Biochemist: The target is glutaredoxin from Pancrustacea: MVNNNKVVVFMKGVPEQPRCGFSNAVVQILRMHGVQYEAHDVLSDESLRQGIKDFSNWPTIPQVFINGEFVGGCDIMLQMHQSGDLIEELEKVGIKSALLLAKEKEDAEKKS

The starting minibinder is: SAAALAAEDEDLSPEELLRMMGPPIIIASDYVRIYGREAKEEEAKELIRRLERALRRMVDEARRVAEGRGGAYRSVSRELASLMEALWAHR

Structure prediction before any mutation:
Amino acid sequence: MVNNNKVVVFMKGVPEQPRCGFSNAVVQILRMHGVQYEAHDVLSDESLRQGIKDFSNWPTIPQVFINGEFVGGCDIMLQMHQSGDLIEELEKVGIKSALLLAKEKEDAEKKS
Amino acid sequence: SAAALAAEDEDLSPEELLRMMGPPIIIASDYVRIYGREAKEEEAKELIRRLERALRRMVDEARRVAEGRGGAYRSVSRELASLMEALWAHR
Repeated sequence: MVNNNKVVVFMKGVPEQPRCGFSNAVVQILRMHGVQYEAHDVLSDESLRQGIKDFSNWPTIPQVFINGEFVGGCDIMLQMHQSGDLIEELEKVGIKSALLLAKEKEDAEKKS
Repeated sequence: SAAALAAEDEDLSPEELLRMMGPPIIIASDYVRIYGREAKEEEAKELIRRLERALRRMVDEARRVAEGRGGAYRSVSRELASLMEALWAHR
């Protein structure tokens, strides 16, 4: 399941209608980066909800996978977004973040 | 829709609600910073201004929640999400 797209998200609700503020945050982070991802609504399938927690050994939803590897939930995604690490993780799998260009432009304008 | 976003969070304690409010504020602030610099069309500029106002309301709501007086989180959160989606689609 997690190998159909480079980025896969297990969330409460769907990207068009997140059912949880934490799931909504993950969706918005990925939108800022311009990332195409596959989403699975765990509220529609309790066996999926428990199965993904067991698979990742992570107790909460949302859960983000990049190239088949569990990356984290909302808090980790936010931390990586703020630090710039998410841009690097995406580049490792061939995804150029929309924010990379904005970051490079901002750095050039600040010149120190 | 907006109602769907609110349903899962309806019984949050004040502490849990404050924790839930952090990510939307941070993300919306980044939208304003990043896309506000690039906005050239008047419609995009107006969306940024509306997002800035909604951000201020969310910060005010967080203060009210911390004081035990919150009640508008769901509506302000829905507004933030809608504005960010509109801004993204406008790009």

All structures and binding outcomes here are computed, not measured.

What happens with R37→D and W88→E in the binder?

Structural biologist: R37 forms a salt bridge with target E109, and W88 lies against target R31, M32 and G34. Predicted affinity is far lower, with no reliable bound structure. Reversing a charge or losing the aromatic ring could each contribute.

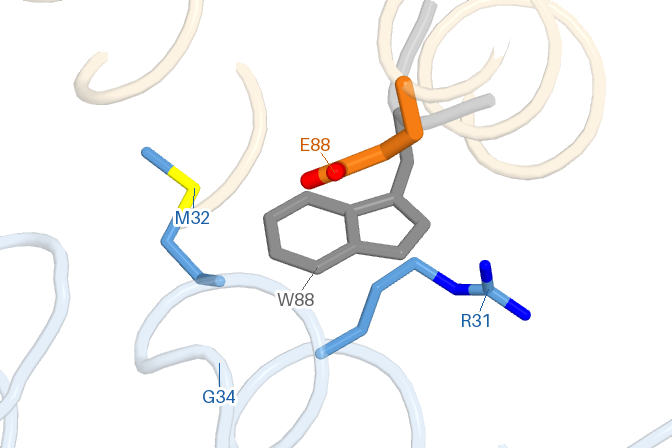
W88→E near target R31, M32 and G34, with the old side chain gray, the new orange and target residues blue. Only one of the repeated predictions is pictured each time, with dashes for its possible hydrogen bonds; the text counts only contacts that most of the models share.

Biochemist: And R37→Q with E85→P?

Structural biologist: Both original residues form salt bridges, E85 with target R31. The pair is predicted to impair binding, and the mutant's placement is uncertain. Besides removing charges, it puts proline in a helix, which may distort it.

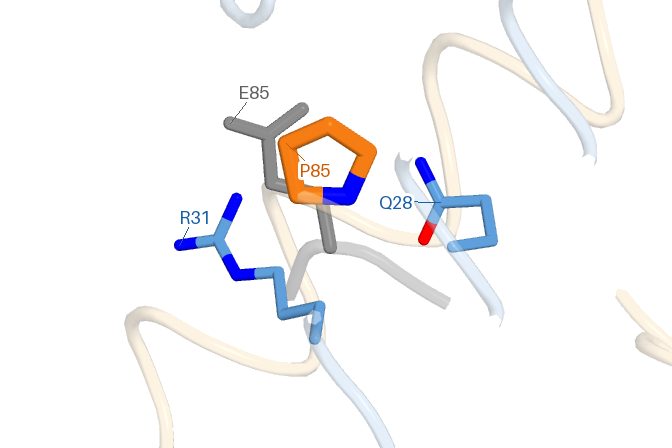
E85→P near target Q28 and R31.

Biochemist: What about Y31→M with E85→T?

Structural biologist: Y31 touches target M32, while E85 pairs with target R31. Predicted affinity is higher, so this becomes the template for further mutations. Methionine keeps the M32 contact, and threonine hydrogen-bonds to target Q28. Either could help, and the salt bridge appears dispensable.

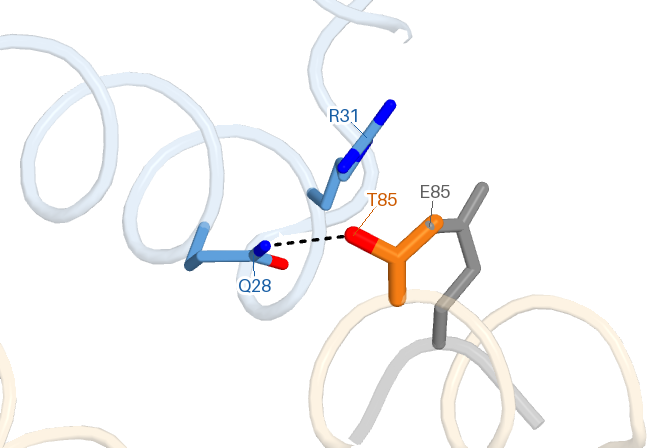
E85→T beside target Q28 and R31.

Biochemist: How does P23→V fare on that template?

Structural biologist: P23 nestles against target F22, C74 and L78. Valine is predicted to impair binding severely. It loses F22, while binder M20 and P24 lose target G21. Its branched shape may shift the helix.

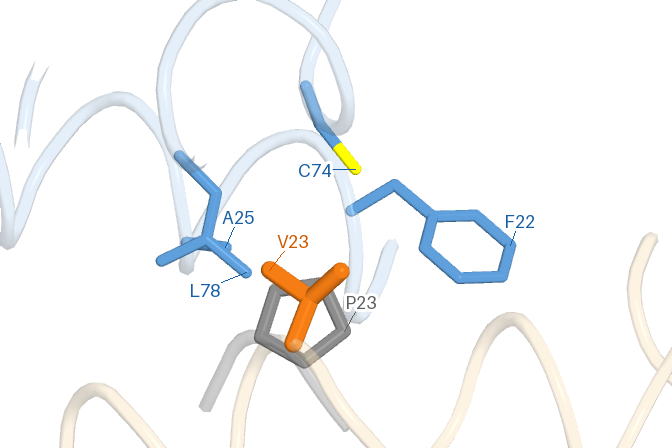
P23→V among target F22, A25, C74 and L78.

Biochemist: And I34→L with R37→Q?

Structural biologist: I34 grazes target M32 and L99, and R37 now pairs with target E106. Predicted affinity is about the same, and the template stays. Leucine makes similar light contacts and glutamine makes no lasting one, suggesting this salt bridge adds little.

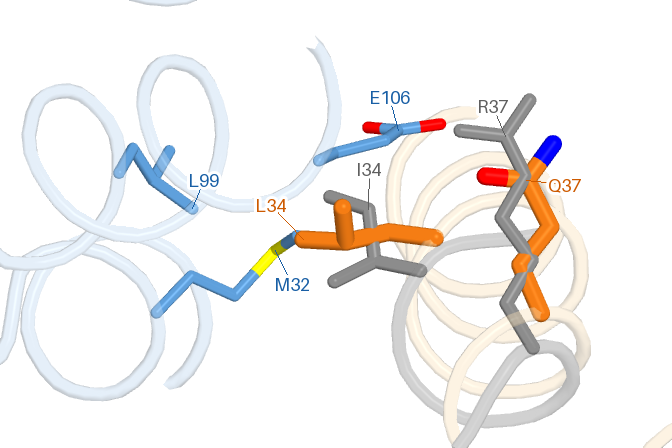
I34→L and R37→Q with target M32, L99 and E106.

Biochemist: What do S1→T, A4→R, L5→A and Y35→S do together?

Structural biologist: S1 has no stable contact, A4 and L5 brush target R19, and Y35 brushes target M32. Predicted affinity is much lower, without a dependable binding arrangement. Repulsion between arginines or weaker packing within the binder might be responsible.

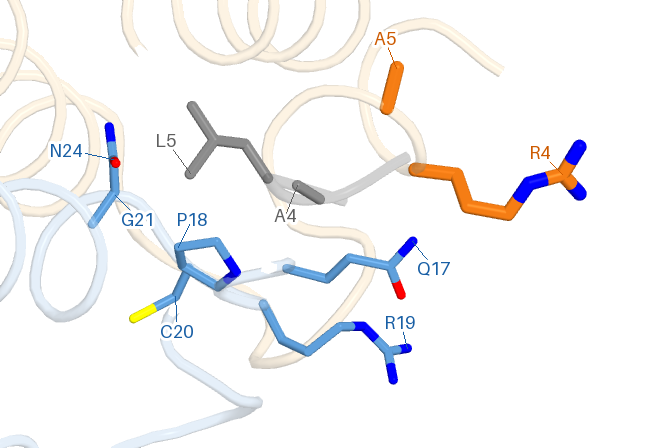
L5→A and A4→R overlaid on the template's pose, near target Q17, P18, R19, C20, G21 and N24.

Biochemist: And A4→P with M84→R?

Structural biologist: A4 skims target R19, and M84 rests on target Q28. These are predicted to impair binding greatly, leaving the complex uncertain. Proline may disturb the first helix, or arginine may fit poorly where methionine packs.

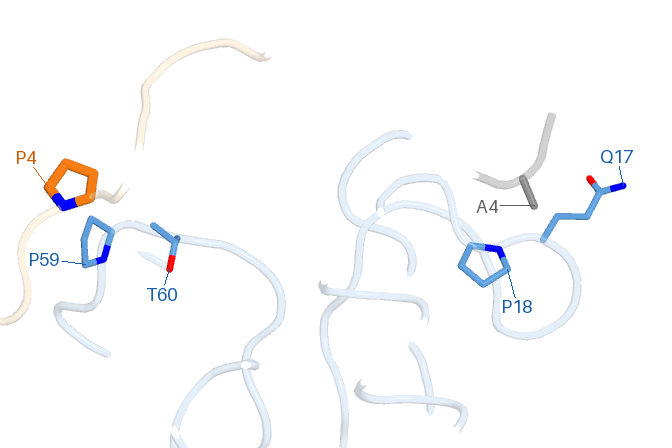
A4→P overlaid on the template's pose, near target Q17, P18, P59 and T60.

Biochemist: What about M20→Y with A81→Q?

Structural biologist: M20 covers target C20, G21 and F22, while A81 just reaches target N24 and Q28. Predicted affinity is far lower. Glutamine meets N24, but tyrosine retains only F22, and binder T85 loses its hydrogen bond. A rigid ring may follow this surface less well than flexible methionine.

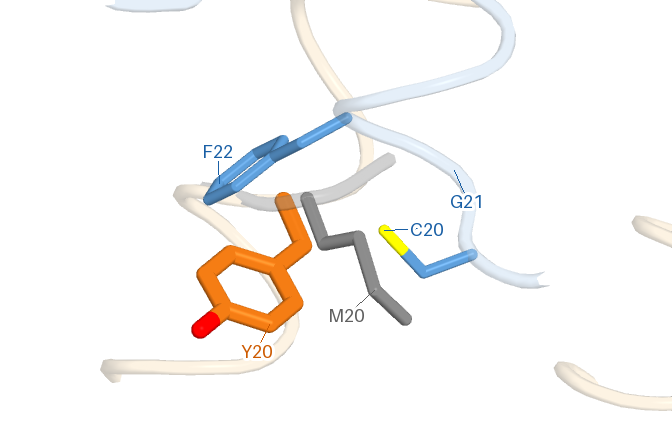
M20→Y beside target C20, G21 and F22.

Biochemist: And I48→V alone?

Structural biologist: I48, in the third helix, has no persistent target contact. The mutation is predicted to improve binding and joins the template. Valine has none either, so contacts don't explain the gain.

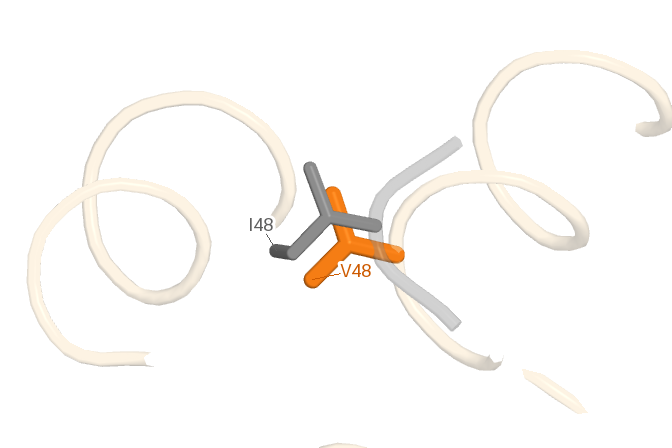
I48→V, with no target residue close enough to draw.

Biochemist: What comes of P23→S, P24→E, I27→V and H90→N?

Structural biologist: On the target, P23 touches F22, C74 and L78, P24 touches G21, and I27 touches Q28, I29, L78 and H81. H90 has no regular partner. Predicted affinity is higher, and all four enter the template. Serine makes only glancing contacts, glutamate keeps G21, and valine fits against target A25, Q28 and I29. Binder M31 gains target Q28, and I34 settles onto target M32 and L99. Removing two prolines and trimming a side chain may reseat the helix, though this mutant cannot apportion credit.

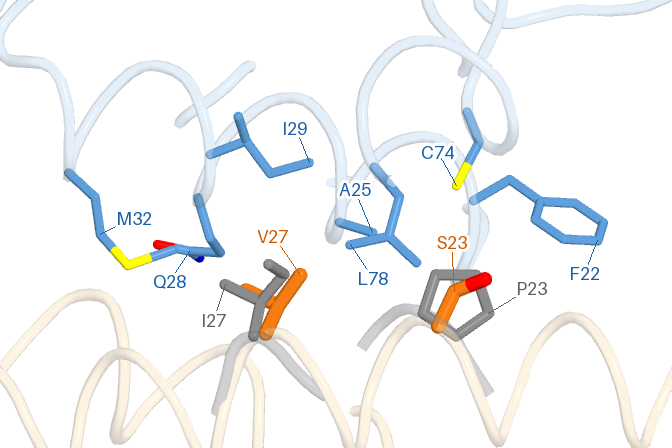
I27→V and P23→S with target F22, A25, Q28, I29, M32, C74 and L78.

Biochemist: And A7→E with M20→Q?

Structural biologist: A7 grazes target R49, and M20 lies on target G21 and F22. The pair is predicted to impair binding. Yet glutamate forms a salt bridge with target R19, and glutamine keeps both contacts while hydrogen-bonding to the G21 backbone. Those bonds may not repay the cost of taking polar groups out of water.

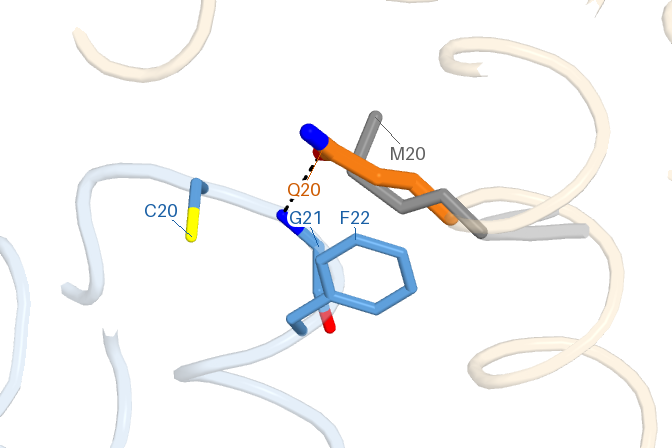
M20→Q near target C20, G21 and F22.

Biochemist: What about the binder's own R19→N?

Structural biologist: That arginine leans on target F22 and pairs with target D75. Predicted affinity is essentially unchanged, so the template keeps arginine. Asparagine scarcely reaches either partner, suggesting these contacts are optional.

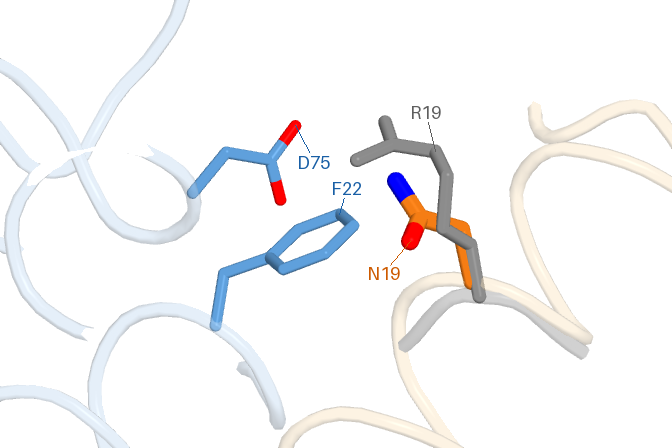
Binder R19→N beside target F22 and D75.

Biochemist: What does reverting with V27→I do?

Structural biologist: V27 sits against target A25, Q28 and I29. With isoleucine, predicted affinity is lower. It adds target M32 and L78, but binder I34 loses M32. The extra carbon may prop the helix away, so more contacts at one position need not help.

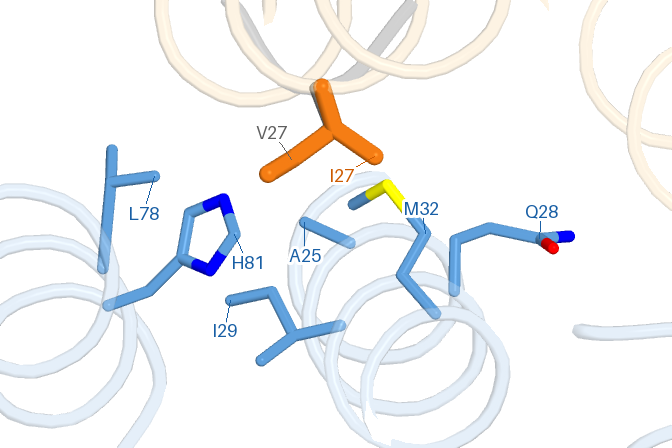
V27→I among target A25, Q28, I29, M32, L78 and H81.

Biochemist: And I26→L?

Structural biologist: I26 touches target L78 and Q82. Predicted binding hardly changes, and the template stands. Leucine retains only L78, which may be the more useful contact.

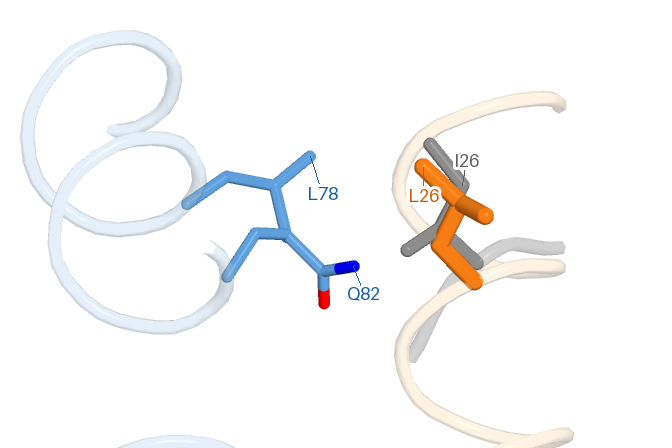
I26→L beside target L78 and Q82.

Biochemist: How about E16→K, I34→L, Y35→D and A81→S?

Structural biologist: E16 rests on target F22, and I34 on target M32 and L99. Y35 brushes target R31 and M32, and A81 target N24 and Q28. The set is predicted to impair binding sharply. Lysine keeps F22 and serine hydrogen-bonds to N24, but leucine loses M32, aspartate makes no lasting contact, and binder R74 approaches target R19. Lost packing and charge repulsion are both plausible causes.

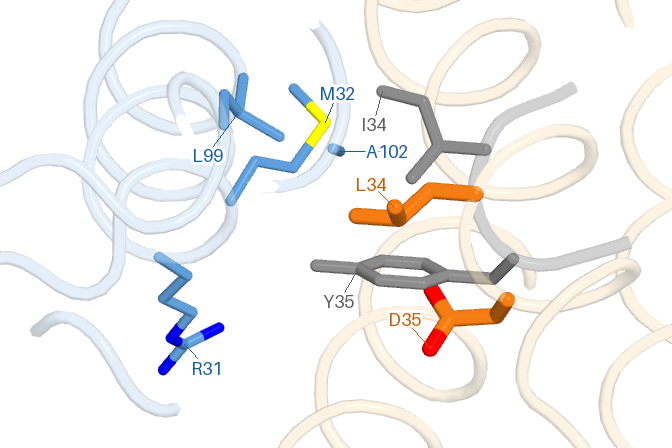
I34→L and Y35→D with target R31, M32, L99 and A102.

Biochemist: And V27→F?

Structural biologist: This again replaces the valine against target A25, Q28 and I29. Predicted affinity is far lower, and no convincing complex emerges. Together with isoleucine's result, that suggests limited room here.

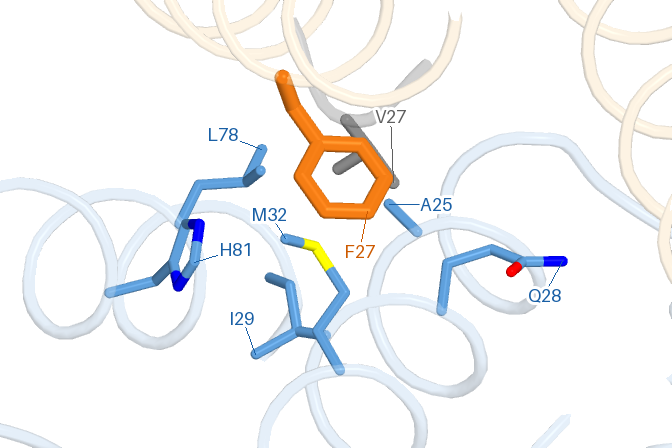
V27→F among target A25, Q28, I29, M32, L78 and H81.

Biochemist: What if S23→P, M31→Y, T85→E and N90→H restore those starting residues?

Structural biologist: S23 lightly touches the target around C74, M31 contacts target Q28 and M32, T85 hydrogen-bonds to target R31, and N90 has no regular partner. The reversions are predicted to impair binding greatly. Proline meets target C74 and L78, tyrosine hydrogen-bonds to Q28, and glutamate touches R31 without the hydrogen bond. Binder V27 loses target A25 and I34 loses M32, hinting at a less snug helix, though no single mutation can be blamed.

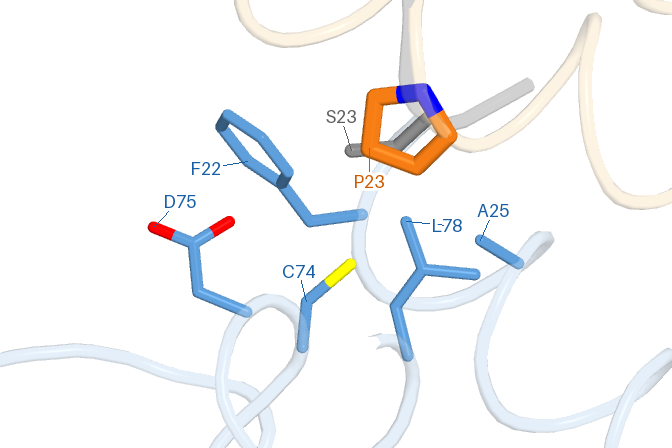
S23→P near target F22, A25, C74, D75 and L78.

Biochemist: Which design is best overall?

Structural biologist: The template carrying P23→S, P24→E, I27→V, Y31→M, I48→V, E85→T and H90→N, whose predicted affinity is far higher than the starting design's: SAAALAAEDEDLSPEELLRMMGSEIIVASDMVRIYGREAKEEEAKELVRRLERALRRMVDEARRVAEGRGGAYRSVSRELASLMTALWANR

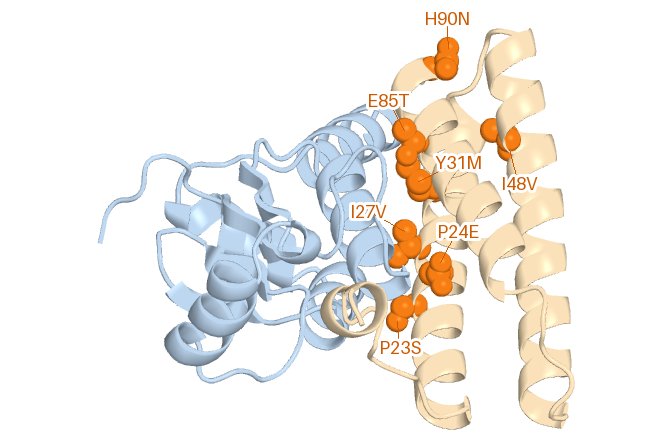
The final complex, with the target pale blue, the binder pale orange and side chains that differ from the start as orange spheres.

Biochemist: So what does this target want from a binder?

Structural biologist: The predictions favor a closely fitting, largely nonpolar face on the second helix. That means flexible M20 over target G21 and F22, isoleucine or leucine at 26 against target L78, small V27 against target A25, Q28 and I29, and M31 and I34 around target M32. Binder D30 hydrogen-bonds to target H81, though no mutant tests it. S23 and E24 are favored as part of a group of mutations.

On the fourth helix, the modelled interface places M84 on target Q28, with polar T85 and aromatic W88 on target R31. Salt bridges from binder positions 19 and 37 seem optional.

The predictions argue against enlarging residue 27 or putting valine at 23. Less certainly, because they come with other mutations, they also disfavor tyrosine or glutamine at 20, proline at 85, arginine at 84 and glutamate at 88.